Client: The target is a TNase-like domain-containing protein from unclassified Candidatus Gastranaerophilales: MKTKLLLCFFSLLFISQYAFCTPLLPVDFEYVVDGDTIQVNSNKSSYRVRLYGIDCFEAKQNNRSAKQAKYFNITEDQVVCKGIKAREILKDKIGQQQKLFLKVYSVDHYGRMIAEPYITDFLFFKTNLSKYMNKSGLCSTYVWKGMKTKN

The starting minibinder is: QLRRTYIEYARIVLARVRQAPNKDSPSVQKAIAGLERIIASDPNEPITKEEDKLLHRVGRKALQGGKIEVDDQ

The predicted pose of the binder on its target:
């Protein structure tokens, strides 16, 4: 690395250190629960992460899948089918990665960490999984009419 | 256990609070002590209502950045 590039690299590190930014928390990925929920581990504690800012179709029949079916004027079976598809999309995107990086926002009353998880797709590039799942068409960034997100 | 996740969140909040410009103020020092107690607690016990309030009040401010303004409690 040329000396000018090395100095620029150190400057970016110091700017990032003094620029107010939320540090990402490295975690060990365990498994996907559904399209907006994953299981992770850090500091020998296993816990669920709720993907911040999205609300996906439910992957099983429950009170939420019934509300989604009513709101979208489709059957609960159709909701669950979409929810299973959302879960598979997230599983496929994470693939074999063992590490994720969390931008943490909160913890909810159900004991889930509310965060945007990131994966590394390319050298030094990270993909925001909440934004990725929003693009699936099986998740929403807004409270659907007549429904509330559980964030 | 429910407290397990709260402990991990408290670690994140505490790390941010310790970097705040006003970290040495008495109110922020009280918040630090409360977070440290949560982190040191038994992860198999449920979070108390007071601990939950502390975490969310301080966490919201800590994750917004800048000064950490904590009530006189």
């Amino acid at each position: 690395m040329k000396t000018k590039l090395l100095l620029c690299f150190f400057s970016l590190l110091f700017i990032s250190q003094y620029a107010f930014c939320t540090p990402l928390l490295p975690v060990d990925f365990e498994y996907v629960v559904d399209g907006d929920t994953i299981q992770v581990n850090s500091n020998k504690s296993s816990y669920r992460v709720r993907l911040y800012g999205i609300d996906c179709f439910e992957a099983k029949q429950n009170n939420r899948s019934a509300k989604q079916a009513k709101y979208f004027n489709i059957t609960e079976d159709q909701v669950v089918c979409k929810g299973i598809k959302a879960r598979e999309i997230l599983k496929d995107k994470i693939g074999q990665q063992q590490k994720l990086f969390l931008k943490v926002y909160s913890v909810d009353h159900y004991g889930r960490m509310i965060a945007e998880p990131y994966i590394t797709d390319f050298l030094f590039f990270k993909t925001n999984l909440s934004k990725y799942m929003n693009k699936s068409g099986l998740c929403s960034t807004y409270v659907w009419k007549g429904m509330k997100t559980k964030n | 256990q429910l407290r397990r996740t709260y402990i991990e969140y408290a670690r994140i909040v505490l790390a941010r609070v310790r970097q705040a410009p006003n970290k040495d103020s008495p109110s922020v020092q009280k918040a630090i002590a409360g977070l440290e107690r949560i982190i040191a607690s038994d992860p198999n016990e449920p979070i108390t209502k007071e601990e939950d309030k502390l975490l969310h009040r301080v966490g919201r401010k800590a994750l917004q950045g800048g000064k950490i303004e904590v009530d006189d409690q």

Consultant: All structures and outcomes here are computed rather than measured, so real binding may differ.

Client: Binder residues L2, A62 and G65 have no steady hold on the target. How does L2W+A62V+G65S bind compared with the start?

Consultant: About equally, by prediction, so the start remains the running best. None of the new side chains settles against the target, which may explain the tie.

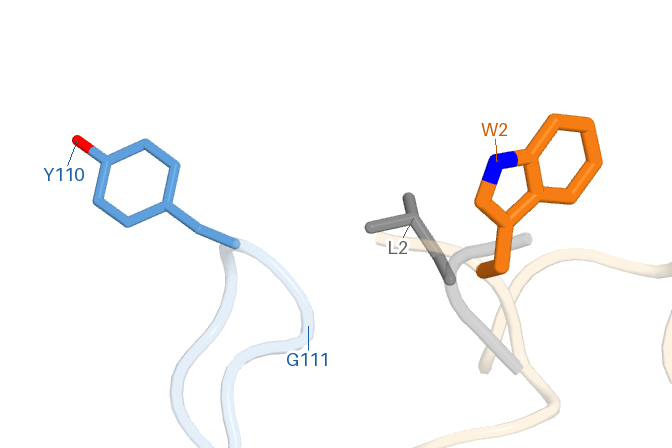
L2W near target Y110 and G111, with the old side chain gray, the new one orange and target residues blue. Dashes in these pictures mark polar contacts in a single prediction; the discussion ignores those that don't recur across predictions.

Client: Binder E8 hydrogen-bonds to target S42 and N43 and rests against Y47; R16 and D52 graze target F20 and H109. Would you keep E8N+R16M+D52E?

Consultant: Drop it; predicted binding suffers badly, with no reliable pose. Asparagine may be too short for glutamate's bonds, though three swaps share the blame.

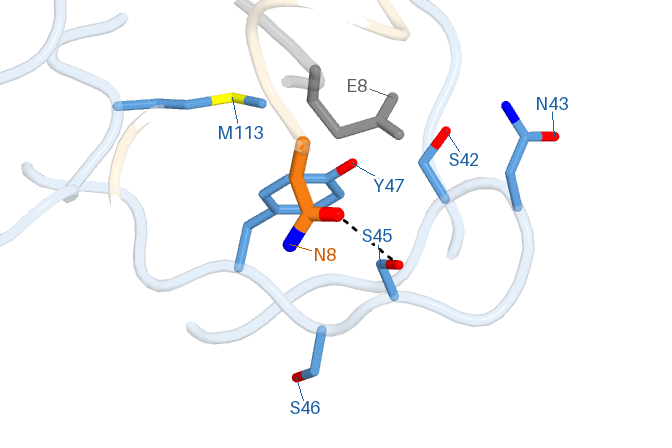
E8N with target S42, N43 and Y47.

Client: Y6 touches target V107 and G111 and bonds to the D108 backbone. I12 sits on target L25 and V104, and L63 on Y105. Is Y6V+I12Y+L63P a gain or a loss?

Consultant: A predicted loss. The binder shifts, and Y12 bonds to the target's P23 and V104 backbone, but V6 only skims V107 and P63 leaves Y105. Proline may also distort the third helix.

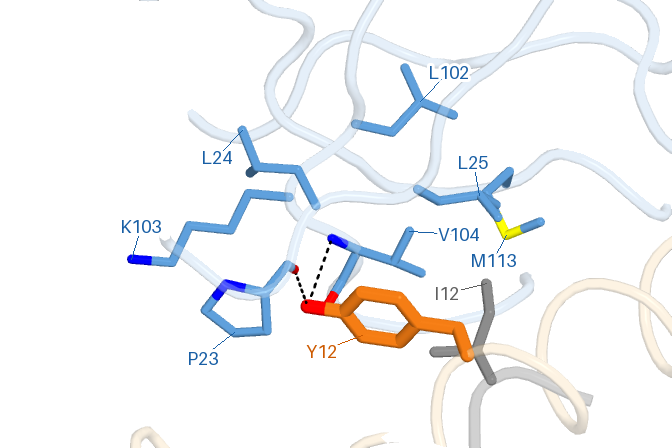
I12Y with target P23, L24, L25 and V104.

Client: Would Y6P+R16M+L63I hurt, again replacing the residues by target V107, F20 and Y105?

Consultant: Yes, it's predicted to hurt severely, and no dependable pose emerges. Proline removes the ring and probably disrupts the first helix.

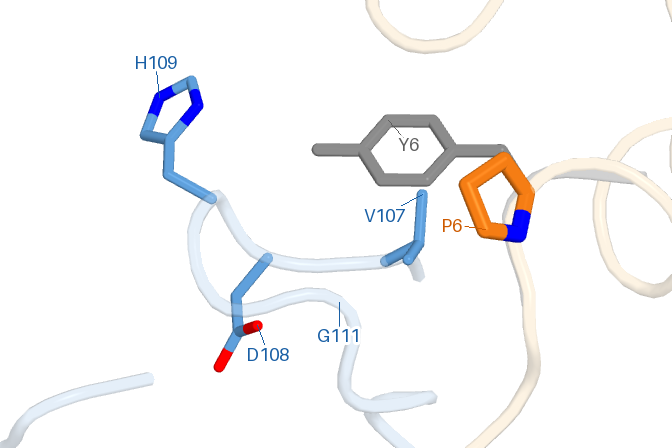
Y6P laid onto the earlier pose, near target V107, D108 and G111.

Client: L2 and G65 lack steady contacts, and R4 brushes target S45 and S46. Up, down or flat after L2I+R4K+G65L?

Consultant: Sharply up in the prediction, making this the running best. I2 nestles against target Y110 and G111, while K4 and L65 only graze S45 and T22. The added nonpolar contact plausibly helps, despite lost bonds to target D108 and S42, but no swap is isolated.

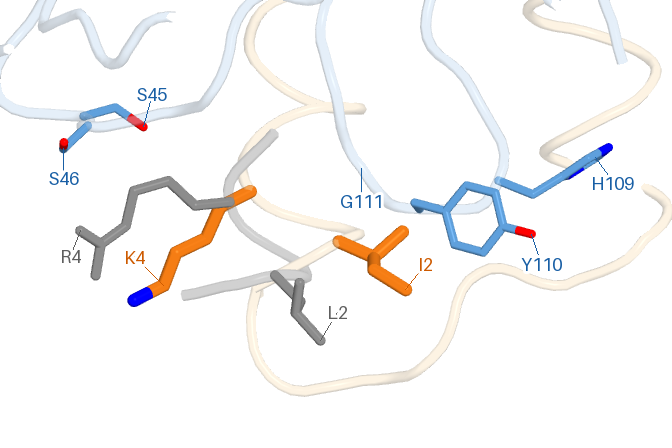
L2I+R4K with target S45, Y110 and G111.

Client: Y6 touches target V107, while Y9 covers V104, S106, V107 and M113 and bonds to the Y105 backbone. A31 makes no steady contact. Can Y6Q+Y9F+A31V out-bind the running best?

Consultant: No, it's predicted to fall far short. The pose moves, Q6 loses V107 and V31 stays uninvolved. F9 keeps the packing but lacks a hydroxyl, so either tyrosine could matter.

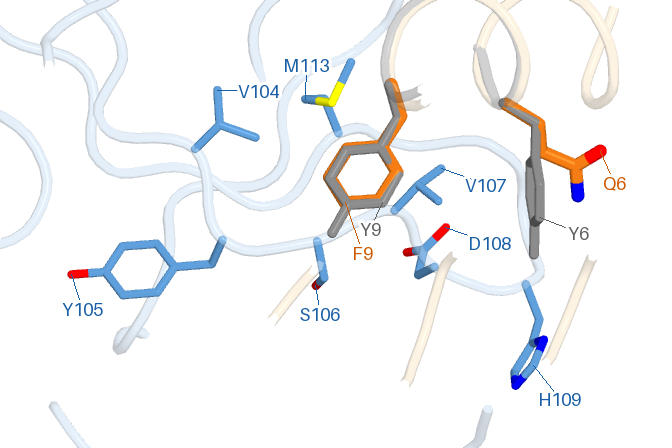
Y9F+Y6Q with target V104, Y105, V107 and M113.

Client: I12 touches target L25, V104 and M113. R16 skims target C21 through P23, and L55 skims V107. Describe how I12F+R16I+L55V binds.

Consultant: More tightly, by prediction; it becomes the running best. In a shifted pose, F12 covers target P23, L25 and V104, I16 meets F20 and P23, and V55 loses contact. Binder E8 regains its S42 bond. Greasy side chains seem to suit this nonpolar patch.

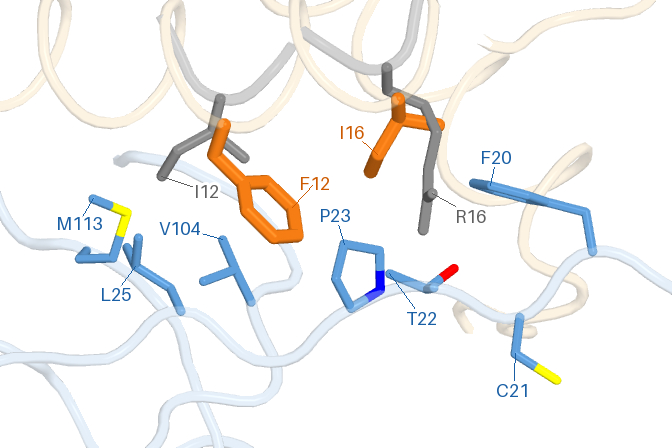
I12F+R16I with target F20, P23, L25 and V104.

Client: E8 bonds to target S42 and N43, R11 grazes N43, and V70 has no steady partner. Keep or drop E8S+R11K+V70A?

Consultant: Drop it; modelled binding falls steeply. S8 bonds to target Y47 instead, and K11 and A70 make no lasting contact. Serine probably can't reach glutamate's partners.

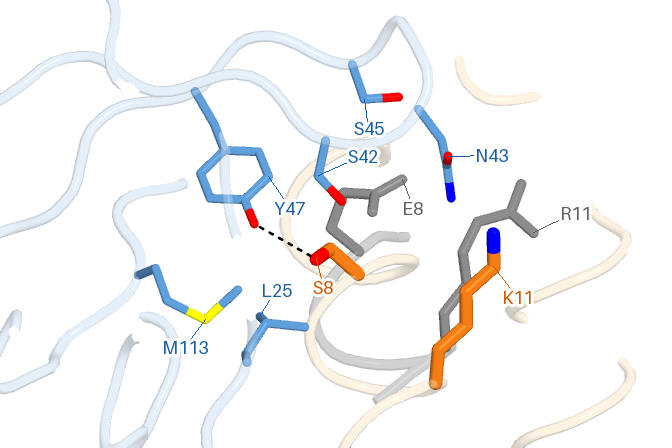
E8S+R11K with target S42, N43 and Y47.

Client: Besides E8's bonds, there is Y9's packing around target V107 and G66's backbone bond to target T22. Gain or loss for E8H+Y9V+G66S?

Consultant: A large predicted loss, without a trustworthy pose. Removing the carboxylate and the tyrosine ring together likely strips two anchors.

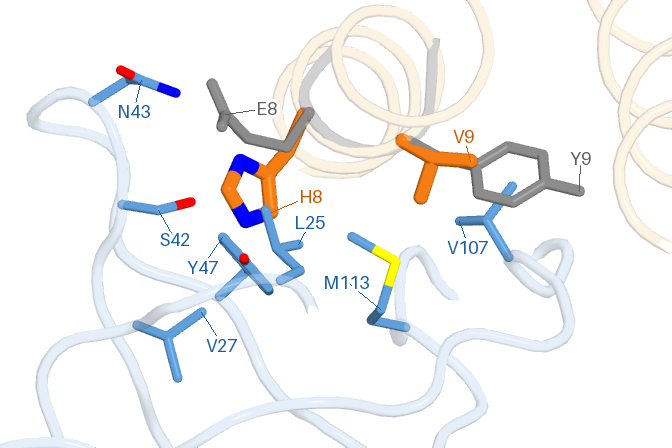
E8H+Y9V laid onto the earlier pose, near target S42, N43, V107 and M113.

Client: F12 covers target P23, L25 and V104, H56 bonds to target S106 and the V107 backbone, and Q73 is free. Would F12L+H56L+Q73F hurt?

Consultant: Yes, badly, the prediction says. L12 misses target L25, L56 loses both bonds, F73 stays free, and binder I16 leaves F20. Thinner packing and lost bonds could both contribute.

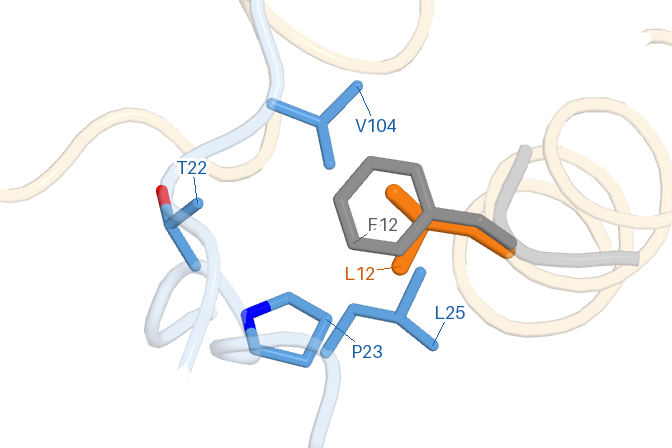
F12L with target P23, L25 and V104.

Client: T5 lies among target Y47, V107, R112 and M113, bonding to the G111 backbone. E8 and H56 have their bonds too. Up, down or flat after T5V+E8L+H56S?

Consultant: Far down, as computed. The pose changes and all three positions lose their hydrogen bonds. L8 finds target L25 and M113, but that packing apparently can't compensate.

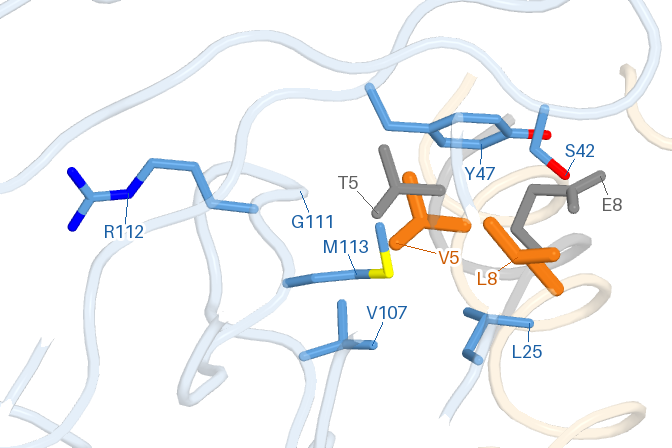
T5V+E8L with target L25, Y47, G111 and M113.

Client: I2 rests on target Y110 and G111, and both Y6 and Y9 touch V107. Can I2K+Y6I+Y9F beat the running best?

Consultant: No, its predicted binding is much weaker. K2 trades target Y110 for V107 and a D108 backbone bond, while I6 and F9 still pack. The binder shifts, loosening contacts with target R112, S45 and F20, which may be the cost.

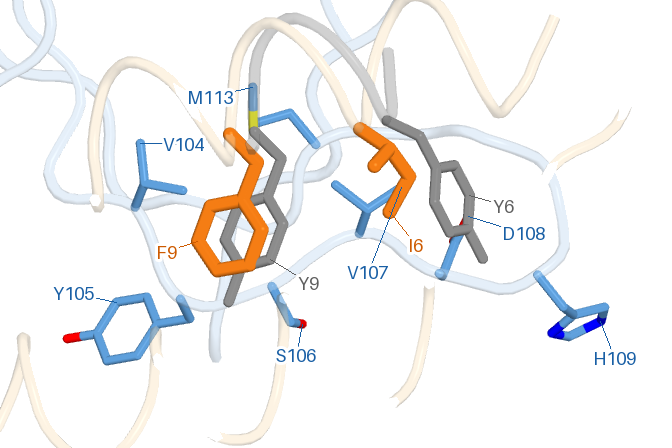
Y9F+Y6I with target V104, Y105, V107 and M113.

Client: With I2 on target Y110 and G111, Y6 on V107 and Q73 free, how does I2L+Y6F+Q73H compare?

Consultant: It's expected to bind far more weakly. F6 retains V107 and H73 stays free, but L2 loses its contacts and binder I16 leaves target F20. Isoleucine's branching may fit better, although the missing tyrosine hydroxyl could also count.

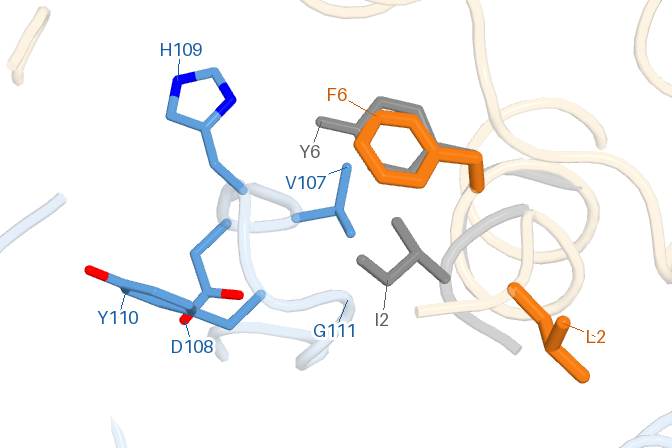
I2L+Y6F with target V107, Y110 and G111.

Client: H56 bonds to target S106 and V107; G66 and I68 contact target T22. Would you keep H56K+G66A+I68Y?

Consultant: Either way; predicted binding hardly moves, so the running best stands. With the pose shifted, K56 touches V107 without bonding and A66 meets target P23. Y68 spreads over target T22, P23 and K103 through Y105, bonding to the V104 backbone. Gains and losses may cancel.

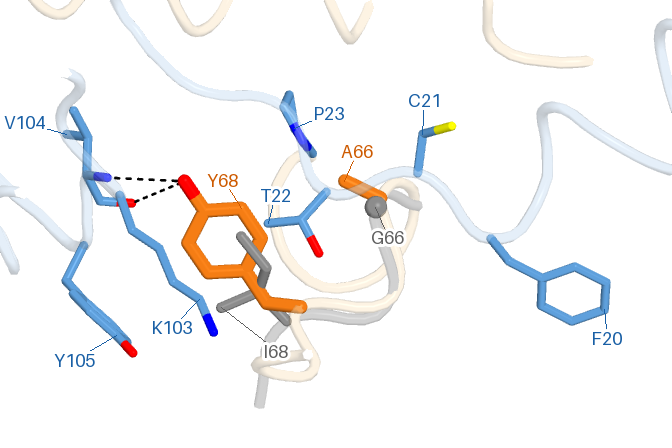
I68Y+G66A with target T22, P23, V104 and Y105.

Client: T5 bonds to target G111, F12 sits on L25 and its neighbours, and H56 bonds to S106 and V107. Gain or loss for T5W+F12I+H56M?

Consultant: A heavy predicted loss, with no convincing pose. Tryptophan is probably too bulky for threonine's niche, though two other contact residues change too.

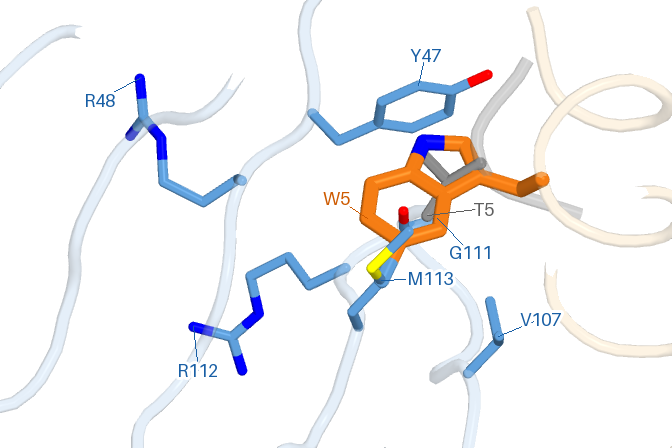
T5W with target Y47, V107, G111 and M113.

Client: K4 grazes target S45, E8 bonds to S42 and N43, and I16 touches F20 and P23. Would K4F+E8L+I16V hurt?

Consultant: Yes, it's predicted to. F4 settles on target S45 and Y47, but L8 keeps only Y47 and V16 only P23. The new ring seemingly can't repay those losses.

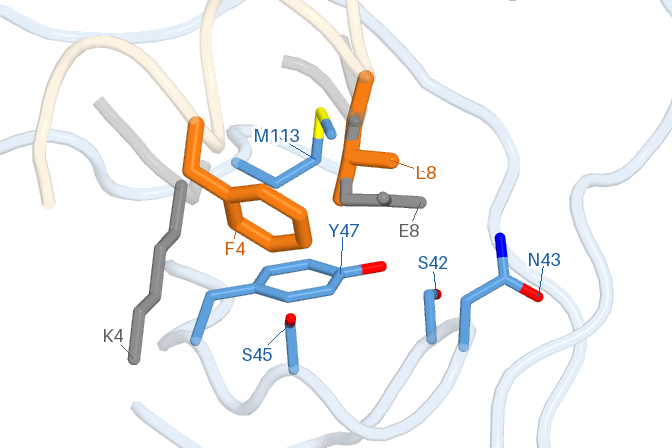
E8L+K4F with target S42, N43, S45 and Y47.

Client: E8 holds target S42 and N43, Y9 covers V104, S106, V107 and M113, and E69 is free. Up, down or flat after E8F+Y9F+E69K?

Consultant: Well down, by prediction. F8 packs against target L25, S42, Y47 and M113 without bonding, F9 exchanges M113 for Y105, and K69 stays free. The binder shifts, pulling its F12 off L25 and I16 off F20. Again, bulk appears a poor substitute for glutamate's bonds.

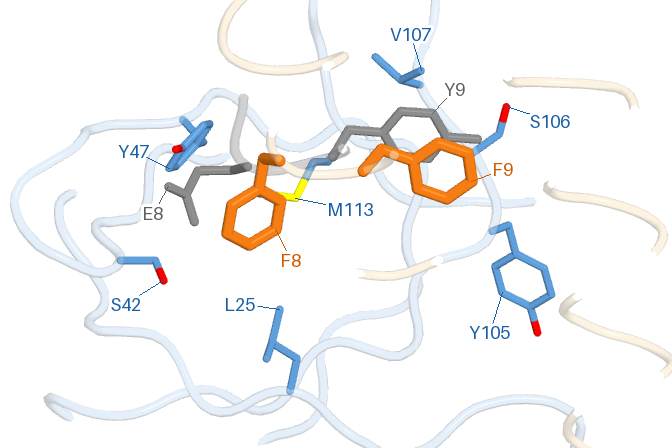
E8F+Y9F with target L25, Y47, V107 and M113.

Client: I2 touches target Y110 and G111, E8 bonds to S42 and N43, and D71 is free. Can I2E+E8D+D71Y out-bind the running best?

Consultant: No, it falls far short in the prediction and has no credible pose. Aspartate keeps the charge but may lack reach, while E2 puts charge on a packing contact.

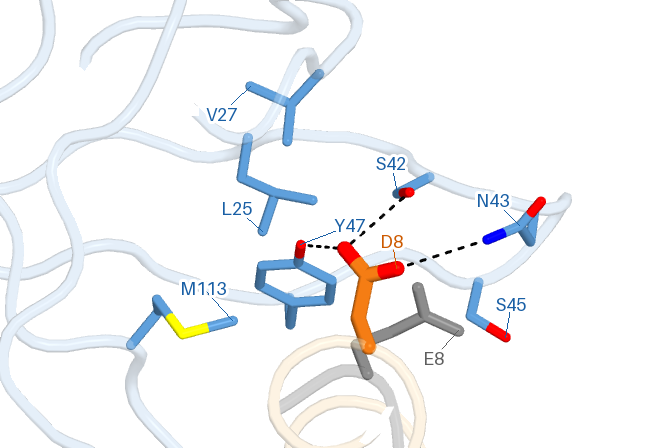
E8D with target S42, N43 and Y47.

Client: Which design comes out best overall?

Consultant: The one carrying L2I+R4K+G65L and I12F+R16I+L55V, predicted to bind far better than the start, with a confidently modelled interface: QIRKTYIEYARFVLAIVRQAPNKDSPSVQKAIAGLERIIASDPNEPITKEEDKLVHRVGRKALQLGKIEVDDQ

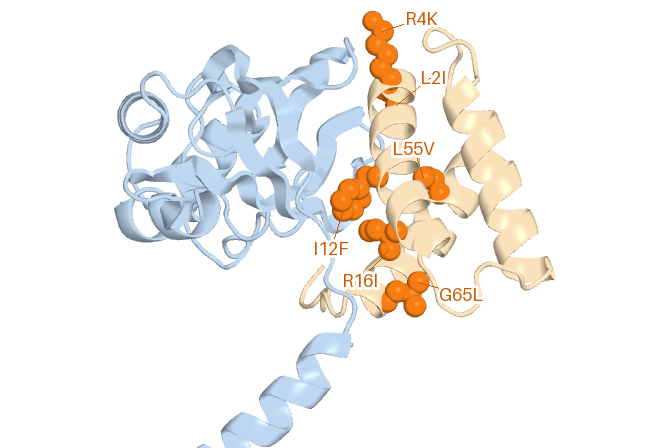
The final complex, target pale blue and binder pale orange, with side chains that differ from the start as orange spheres.

Client: What does this target want from a binder?

Consultant: The predictions favor a first helix combining nonpolar packing with well-placed hydrogen bonds. Isoleucine at binder position 2 meets target Y110 and G111, while phenylalanine at 12 and isoleucine at 16 cover target F20, P23, L25 and V104. Small, polar T5 bonds to target G111, E8 reaches S42 and N43, and Y6 and Y9 lie against V107. From the third helix, H56 bonds to target S106 and V107, and L63 rests on Y105. H56 may be negotiable, since lysine tied when accompanied by A66 and Y68.

They disfavor prolines in the contacting helices, bulk at binder position 5, charge at 2, smaller side chains at 12, and replacing E8, Y6 or Y9. Because swaps always came in groups, each of these preferences is an inference.